Designing a nanobody against a high-potential iron-sulfur protein

The site on this high-potential iron-sulfur protein from Pseudomonadota posed a mixed chemical problem. Formed mostly by loops, it set greasy side chains beside positive charges and exposed backbone, so a binder had to cover the former while offering polar partners to the latter. All structures and outcomes here were computed by a predictive model, and real binding may differ.

Target sequence: MVSRRNFVKLAAVSASVPLLGQVSLSASAAEKVPADDPAALSLKYVEVASDATRTDKGGVAGADQICGNCRFYADSDTPDWGGCVLFQNRLVAKGGWCVGWVPAT

Starting nanobody: EVQLQESGGGLVQAGGSLRLSCAASGSISGPYIFGWYRQAPGKQREVVAVIFSDGTTNYVDSVKGRFTISRDNAKNTVYLQMNSLKPEDTAVYYCNVGELEEGDKDEWGKGTLVTVSS

Structure prediction before any mutation:
């Protein structure tokens, strides 16, 4: 049985996976935006874009607007979640939406 | 119609400060968001800071604590105070205003060059 101190250092990885592979794990420190967050309520943020009424904007049909194609969205190490500058870089759902949506291009 | 004109760019040594100005002509009804963006050579334009019509501000992590966005409603002008400048802050800086919620208004300034020398 591997000691608990050695386990914490290596955490279910082979010995050939050194500290450099751990750098990407620290990028997941950002919190998800809670549904009751004051900014989320102010911007009418939803985690599922179809829960919102979305009108056409910037040449993009409302039904096509999601956080994932928004100007303020950046991919993260968390699948299907990304940072949004309108929420202090906290994570929003890639398939979500808010009234601050503008096309990336 | 709103038109935007940036000023205040220039050459500054690392650790220095600059204040960018974005003068807006015309008016926007309803909620809006002003933003400063920057584009370094060969890179995509990225958001730097935004200020909402209610005064709320947000920043990208790389500029937090160094840059401050503000608005003077009497002058219809948005500012970006840039302190502790680094060579990686070198870019053309653009001002933008867009309507929140409904609308297609998305107006850009022509940009102002900031060069930070090491």
């Amino acid at each position: 049985m591997v000691s608990r101190r050695n386990f914490v250092k290596l955490a279910a990885v082979s010995a050939s996976v050194p500290l450099l592979g751990q750098v990407s794990l620290s990028a997941s420190a950002a919190e998800k935006v809670p549904a009751d967050d004051p900014a989320a309520l102010s911007l009418k943020y939803v985690e599922v874009a179809s829960d919102a009424t979305r009108t056409d904007k910037g040449g993009v049909a409302g039904a096509d607007q999601i956080c994932g194609n928004c100007r303020f969205y950046a991919d993260s190490d968390t699948p299907d979640w990304g940072g949004c500058v309108l929420f202090q870089n906290r994570l929003v759902a890639k398939g979500g939406w808010c009234v601050g949506w503008v096309p990336a291009t | 119609e709103v038109q935007l004109q940036e000023s205040g760019g220039g050459l500054v040594q690392a650790g220095g400060s600059l204040r960018l100005s974005c003068a807006a002509s015309g008016s926007i009804s309803g909620p809006y968001i002003f933003g400063w963006y920057r584009q370094a050579p060969g890179k995509q334009r990225e958001v730097v800071a935004v200020i909402f019509s209610d005064g709320t501000t947000n920043y990208v992590d790389s500029v937090k604590g160094r840059f401050t966005i503000s608005r003077d409603n009497a002058k219809n002008t948005v500012y970006l105070q840039m302190n502790s400048l680094k060579p990686e802050d070198t870019a053309v800086y653009y001002c933008n205003v867009g309507e929140l919620e409904e609308g297609d208004k998305d107006e850009w300034g022509k940009g102002t060059l900031v060069t930070v020398s090491s």

Numbering ran sequentially along each chain rather than by an antibody scheme. In the starting model, the binder's framework and its second variable loop, CDR2, lay against the target's Leu43, Phe72, Val85 and Leu86, while CDR3 reached the target's Lys57, Arg71 and Val99. Each step edited the parent sequence, meaning the best design so far, and was compared with it.

Step 1. One change was made to the binder, Asn96Phe, and the predicted outcome for binding was a decline. This CDR3 asparagine had hydrogen-bonded to the target's Arg71, which a phenyl ring could not do in the same way. Losing that partner was a plausible cause, although the variant had no reliable pose to inspect.

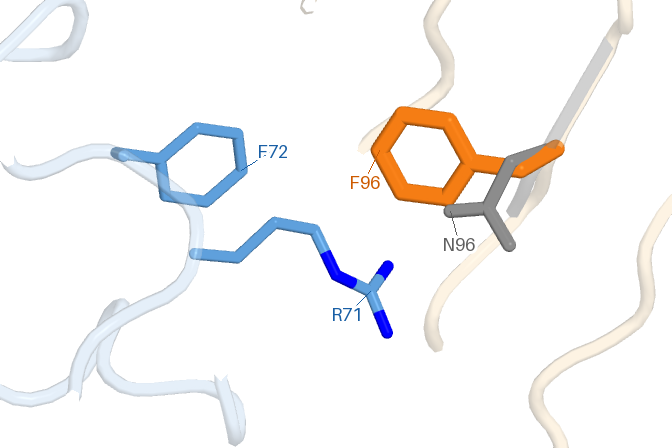
Asn96Phe overlaid on the parent's pose, with the old side chain gray, the new one orange and the target's Arg71 and Phe72 blue. Dashes in these pictures mark polar contacts in a single prediction; the text goes by what most predictions agree on, which may be fewer bonds.

Step 2. Checked in silico, Asp104Asn with Asp106Asn looked like a downgrade. In CDR3, Asp104 had hydrogen-bonded to the backbone of the target's Gly58, and Asp106 had formed a salt bridge with its Arg71. The amides preserved size but removed charge. The model could not place this variant confidently, and neither edit could be blamed alone.

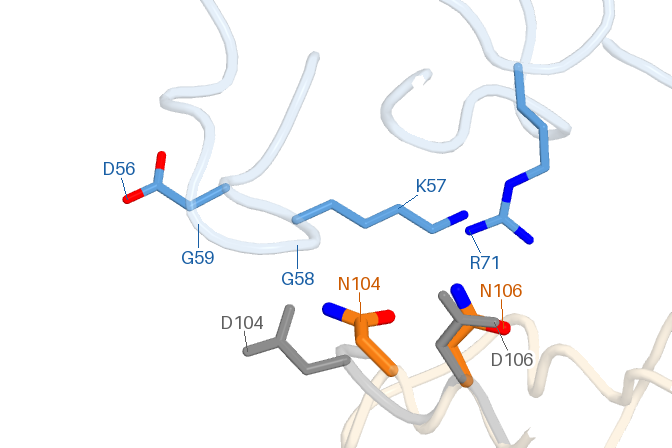
Asp104Asn and Asp106Asn overlaid on the parent's pose, near the target's Lys57, Gly58 and Arg71.

Step 3. Against the parent sequence, Asp106Leu was predicted to bind worse. Leucine offered the target's Arg71 neither a charge nor a hydrogen bond, and the pose was again uncertain. This single edit suggested that the salt bridge mattered.

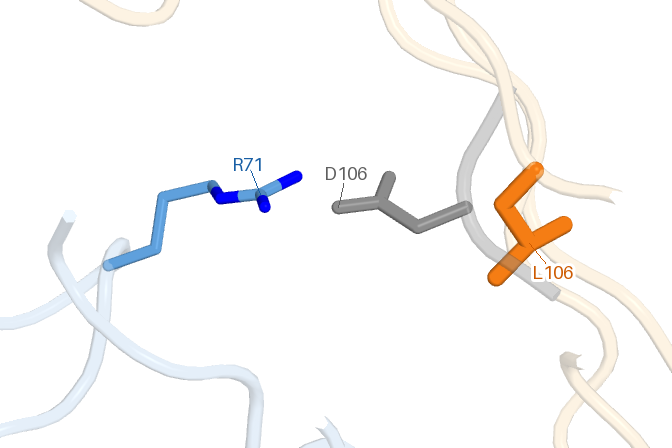
Asp106Leu overlaid on the parent's pose, beside the target's Arg71.

Step 4. With Asp104Gly, predicted binding moved in no clear direction. The hydrogen bond to the target's Gly58 disappeared and the glycine only grazed its Lys57, while the binder's Asn58 gained a bond to the backbone of the target's Val85. Asp104 thus seemed dispensable, pointing to Asp106 as the likelier source of the decline in step 2. The parent sequence was retained.

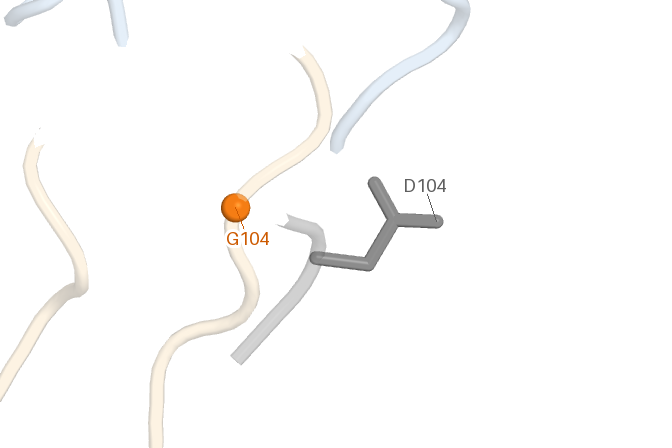
Asp104Gly with the old binder laid onto the new pose, and no target residue close enough to draw.

Step 5. The next edit was Gly103Ile, and the computed outcome was weaker binding. This CDR3 glycine had only brushed the target's Lys57, and no dependable pose emerged with isoleucine. A bulky, branched side chain may have crowded the loop or restricted its bend.

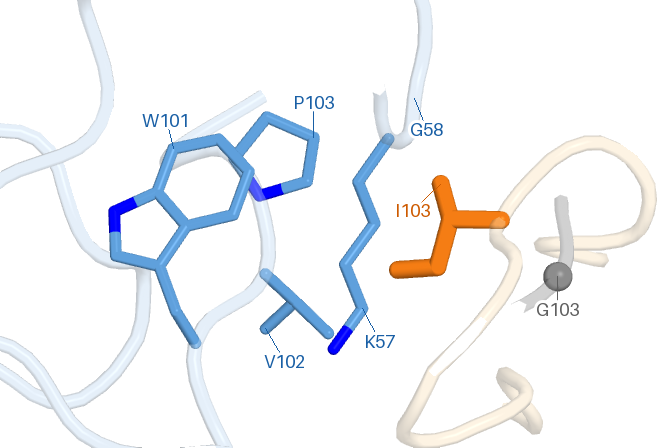
Gly103Ile near the target's Lys57, Gly58 and Val102.

Step 6. In the model, Asp54Ser looked like an upgrade. Neither aspartate nor serine at this CDR2 position kept a steady contact with the target, so the contacts did not explain the gain. Ser54 was carried into the new parent sequence.

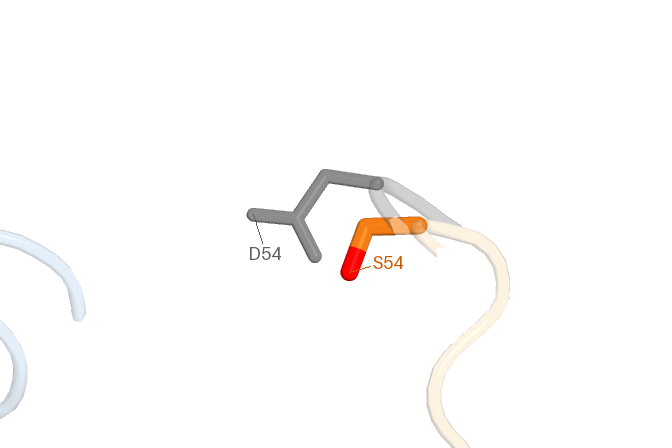
Asp54Ser, with no target residue close enough to draw.

Step 7. Compared with that parent sequence, Leu100Gly was predicted to be far worse. The CDR3 leucine had made only glancing contact with the target's Lys57, Val99 and Gly100, yet without it the complex could not be modelled confidently. Its side chain may have supported the loop's shape, a role that contacts with the target would not reveal.

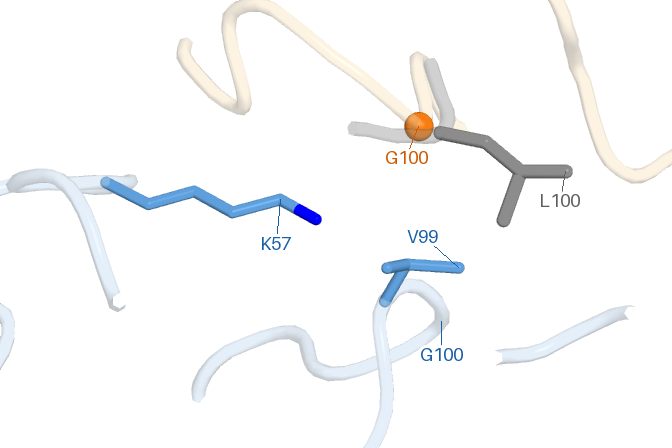
Leu100Gly near the target's Lys57, Val99 and Gly100.

Step 8. For Asn96Ala with Leu100Lys, the direction of predicted binding was steeply downward. Alanine removed the amide that had bonded to the target's Arg71, while lysine brought a positive charge near its Lys57. Either could have hurt, and the pair yielded no trustworthy pose.

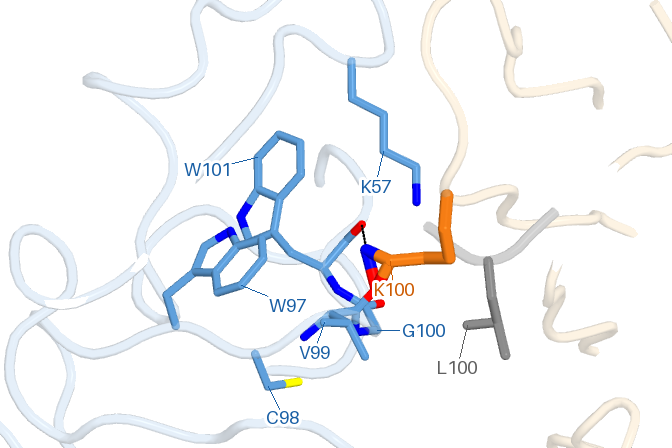
Leu100Lys near the target's Lys57, Val99 and Gly100.

Step 9. Gly103Glu and Asp106Gln were introduced together, and the expected outcome was a large decline. Glutamine gave up the charge that had paired with the target's Arg71, and glutamate added bulk where glycine had skirted its Lys57. The pose was unresolved. Both positions had suffered from single edits earlier, so both may have contributed.

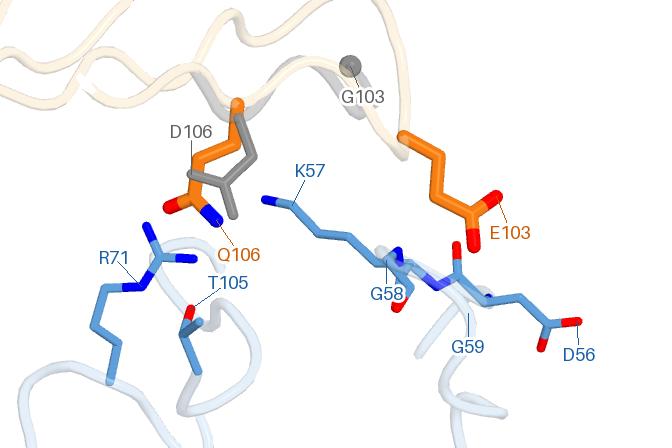
Gly103Glu and Asp106Gln overlaid on the parent's pose, near the target's Lys57, Gly58 and Arg71.

Step 10. On computation, Asn58Gln came out as a downgrade. The CDR2 asparagine had hydrogen-bonded to the backbone of the target's Val85 and Leu86. Glutamine rested against the target's Val85 and Gln88 but lost those bonds, probably because its extra methylene displaced the amide. The binder's Glu101 also lost its backbone pairing with the target's Val99.

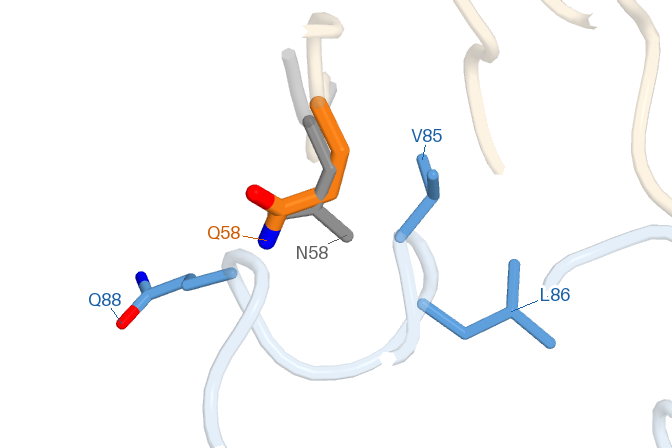
Asn58Gln beside the target's Val85, Leu86 and Gln88.

Step 11. Relative to the parent sequence, Glu101Gly was predicted to bind far better. The CDR3 glutamate had lain against the target's Val99 and paired with its backbone. Glycine kept the pairing, and the backbone at both Gly101 and Gly103 now hydrogen-bonded to the target's Lys57, while the binder's Glu102 settled against the target's Thr55. Glycine's flexibility probably let the loop fit more closely. The edit was carried forward.

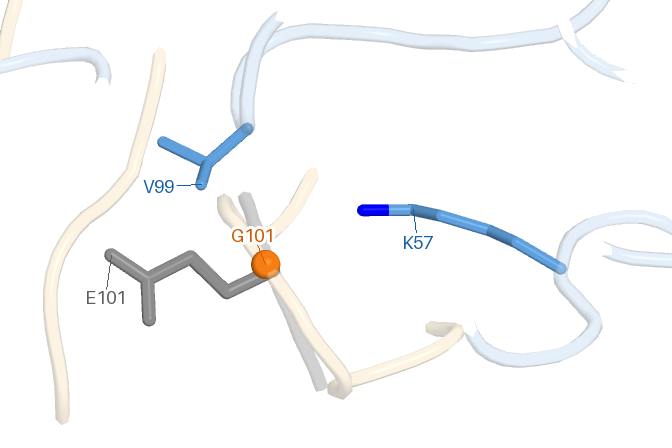
Glu101Gly beside the target's Lys57 and Val99.

Step 12. With Gly98Phe and Lys105Ile, both in CDR3, predicted binding went sharply upward. Gly98 had made no lasting contact, whereas phenylalanine nestled against the target's Phe72, Gly100 and Val102. The binder's Tyr37 and Val50 also gained packing against the target's Phe72 and Val85, respectively. Position 105 had no steady contact before or after. Covering the nonpolar patch was an attractive explanation, but the edits were not tested apart, and both joined the parent sequence.

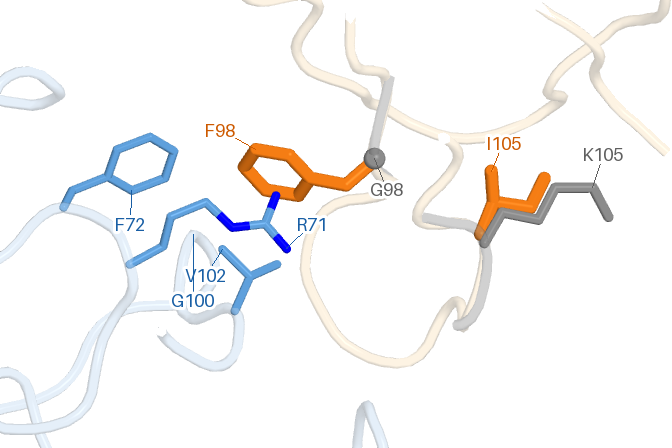
Gly98Phe and Lys105Ile, with the target's Arg71, Phe72, Gly100 and Val102.

Step 13. The binder next received Val50Asp, and the modelled outcome was a large drop in binding. This CDR2 valine had sat against the target's Val85, but aspartate scarcely reached its Phe72, Val85 and Leu86. The binder's Asn58 lost its bonds to the target backbone, and Tyr37 lost the target's Phe72. A carboxylate among greasy groups probably shed water without finding a partner in return.

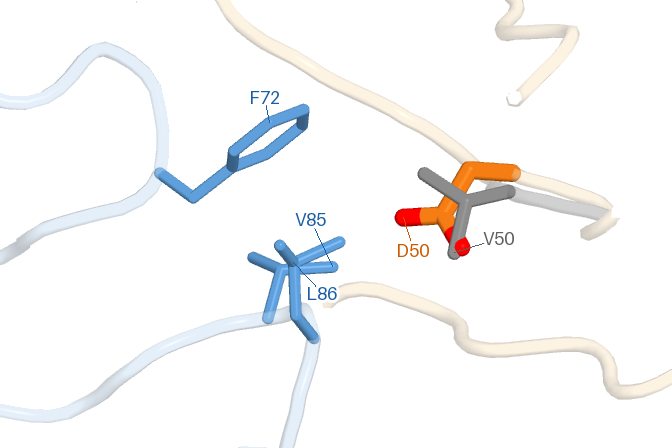
Val50Asp near the target's Phe72, Val85 and Leu86.

Step 14. Tested in silico, Phe98Asp with Ile105Lys looked like a major downgrade. Asp98 formed a salt bridge with the target's Lys57 and still touched its Val102, but left its Phe72 and Gly100. The packing gained by the binder's Tyr37 and Val50 in step 12 went too, as did Gly103's bond to the target's Lys57. Lys105 made no steady contact. The new salt bridge apparently could not offset these losses, though the edits' shares remained unknown.

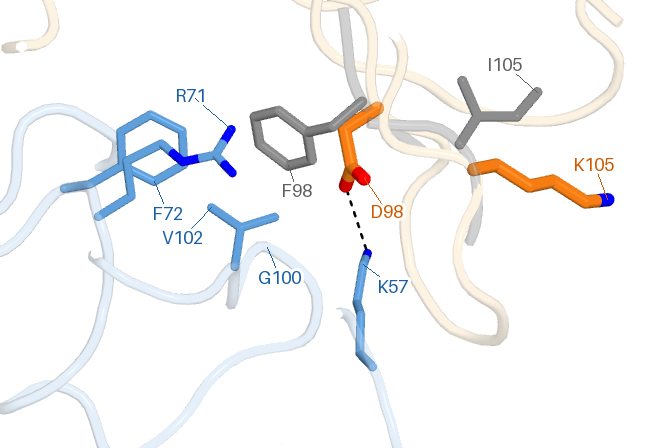
Phe98Asp and Ile105Lys, with the target's Lys57, Phe72, Gly100 and Val102.

Step 15. Set against the parent sequence, Phe52Trp with Phe98Trp was predicted to be far worse. In CDR2, Trp52 still met the target's Leu43 and Leu86, while Trp98 kept the phenylalanine's partners and added the target's Lys57. However, the binder's Tyr37, Val50 and Asn58 lost contacts with the target's Phe72, Val85 and Leu86, respectively. One or both larger rings may have propped the surfaces apart.

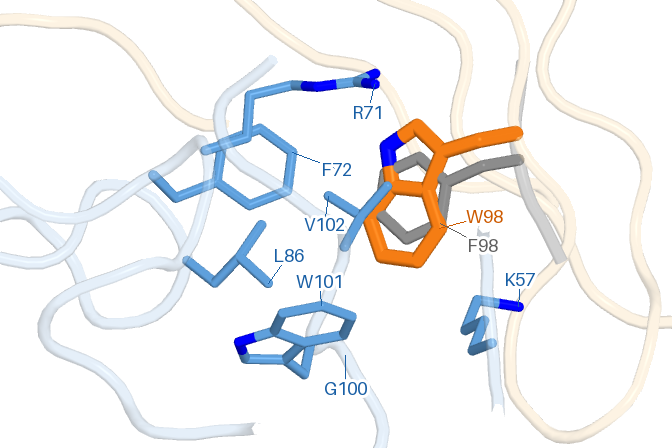
Phe98Trp among the target's Lys57, Phe72, Gly100 and Val102.

Step 16. Under Gly103Ser, predicted binding stayed level. Serine preserved the backbone hydrogen bond to the target's Lys57, suggesting room for a small side chain where isoleucine had fared poorly in an earlier parent sequence. Gly103 was retained.

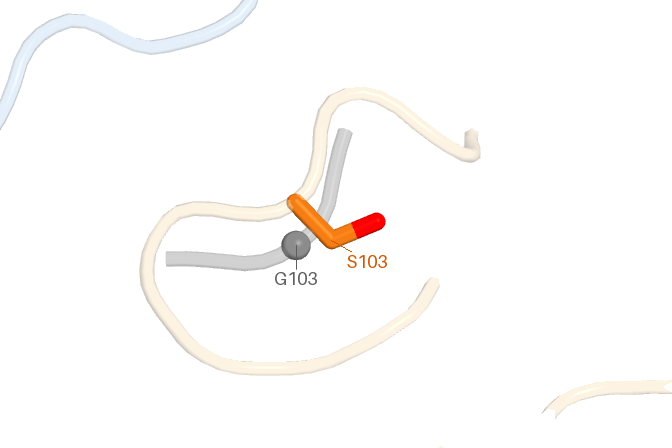
Gly103Ser, with no target residue close enough to draw.

Step 17. A single change, Leu100Phe, gave a predicted decline. The ring pressed on the target's Leu43, which leucine had only grazed, but the binder's Phe98 lost contact with the target's Gly100. Alongside the glycine result, this suggested that the loop needed a side chain of about leucine's size and shape.

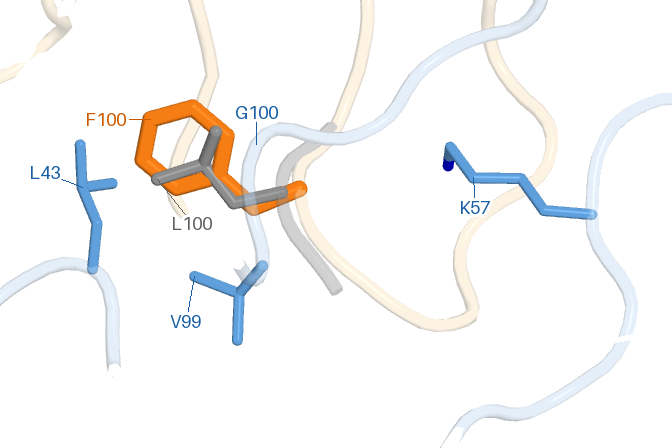
Leu100Phe near the target's Leu43, Lys57, Val99 and Gly100.

Step 18. In the calculation, Asp104His looked like a wash. Aspartate by then only skimmed the target's Lys57 and Gly58, and histidine was equally loose against its Asp56. As in step 4, the position seemed tolerant, and the edit was not kept.

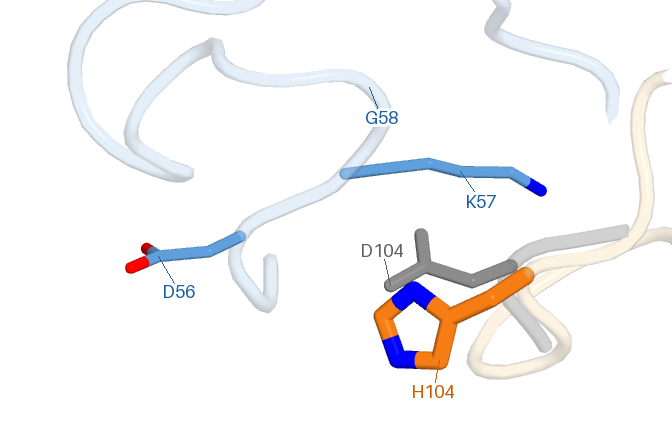
Asp104His near the target's Asp56, Lys57 and Gly58.

Step 19. Compared with the parent sequence, Phe98Ile was predicted to be about equivalent. Isoleucine still covered the target's Phe72 and Val102, although it lost Gly100, and the binder's Tyr37 slipped off Phe72. Nonpolar packing therefore seemed to matter more here than aromaticity. Phe98 stayed.

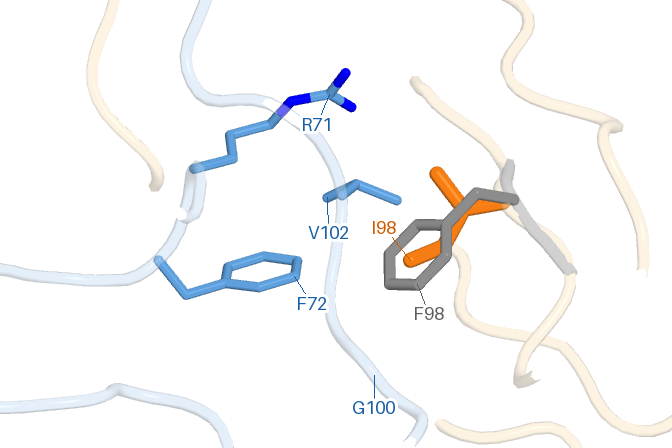
Phe98Ile beside the target's Arg71, Phe72, Gly100 and Val102.

The best design was the one from step 12, carrying Asp54Ser, Gly98Phe, Glu101Gly and Lys105Ile. It was predicted to bind far better than the start, with a confidently modelled interface.

Final nanobody: EVQLQESGGGLVQAGGSLRLSCAASGSISGPYIFGWYRQAPGKQREVVAVIFSSGTTNYVDSVKGRFTISRDNAKNTVYLQMNSLKPEDTAVYYCNVFELGEGDIDEWGKGTLVTVSS

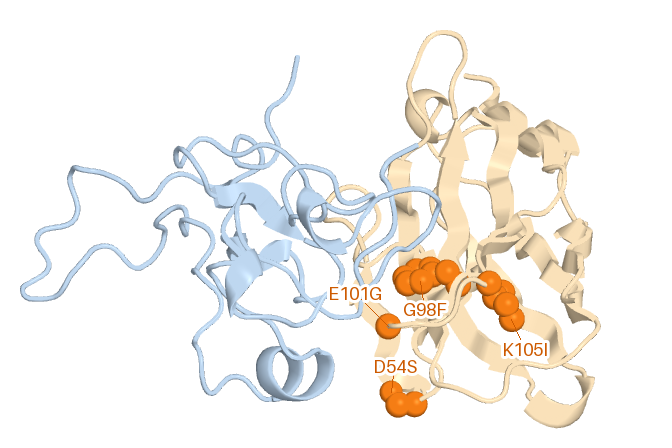
The whole final complex, with the target pale blue, the binder pale orange and side chains that differ from the start as orange spheres.

Overall, the predictions favored snug nonpolar packing bordered by well-placed polar groups. The binder's Val50 and a phenylalanine or isoleucine at 98 covered the target's Phe72, Val85 and Val102, alongside Phe52 on the target's Leu43 and Leu86 and the untested Ile33, Tyr37, Val47 and Val60. The target's Arg71 was best served by the amide of Asn96 and the negative charge of Asp106, and the backbone of its Val85 and Leu86 by the short amide of Asn58.

Near the target's Lys57 and Val99, the predictions favored a CDR3 that bonded through its backbone, with leucine at 100, glycine at 101 and glycine or serine at 103. Position 104 was permissive, Ser54 was preferred for no visible reason, and Ile105's contribution was unresolved. The changes to avoid were charge in the nonpolar patch, loss of the partners for the target's Arg71, removal of Leu100's side chain, and extra bulk at binder positions 58, 100 and 103 or as paired tryptophans at 52 and 98.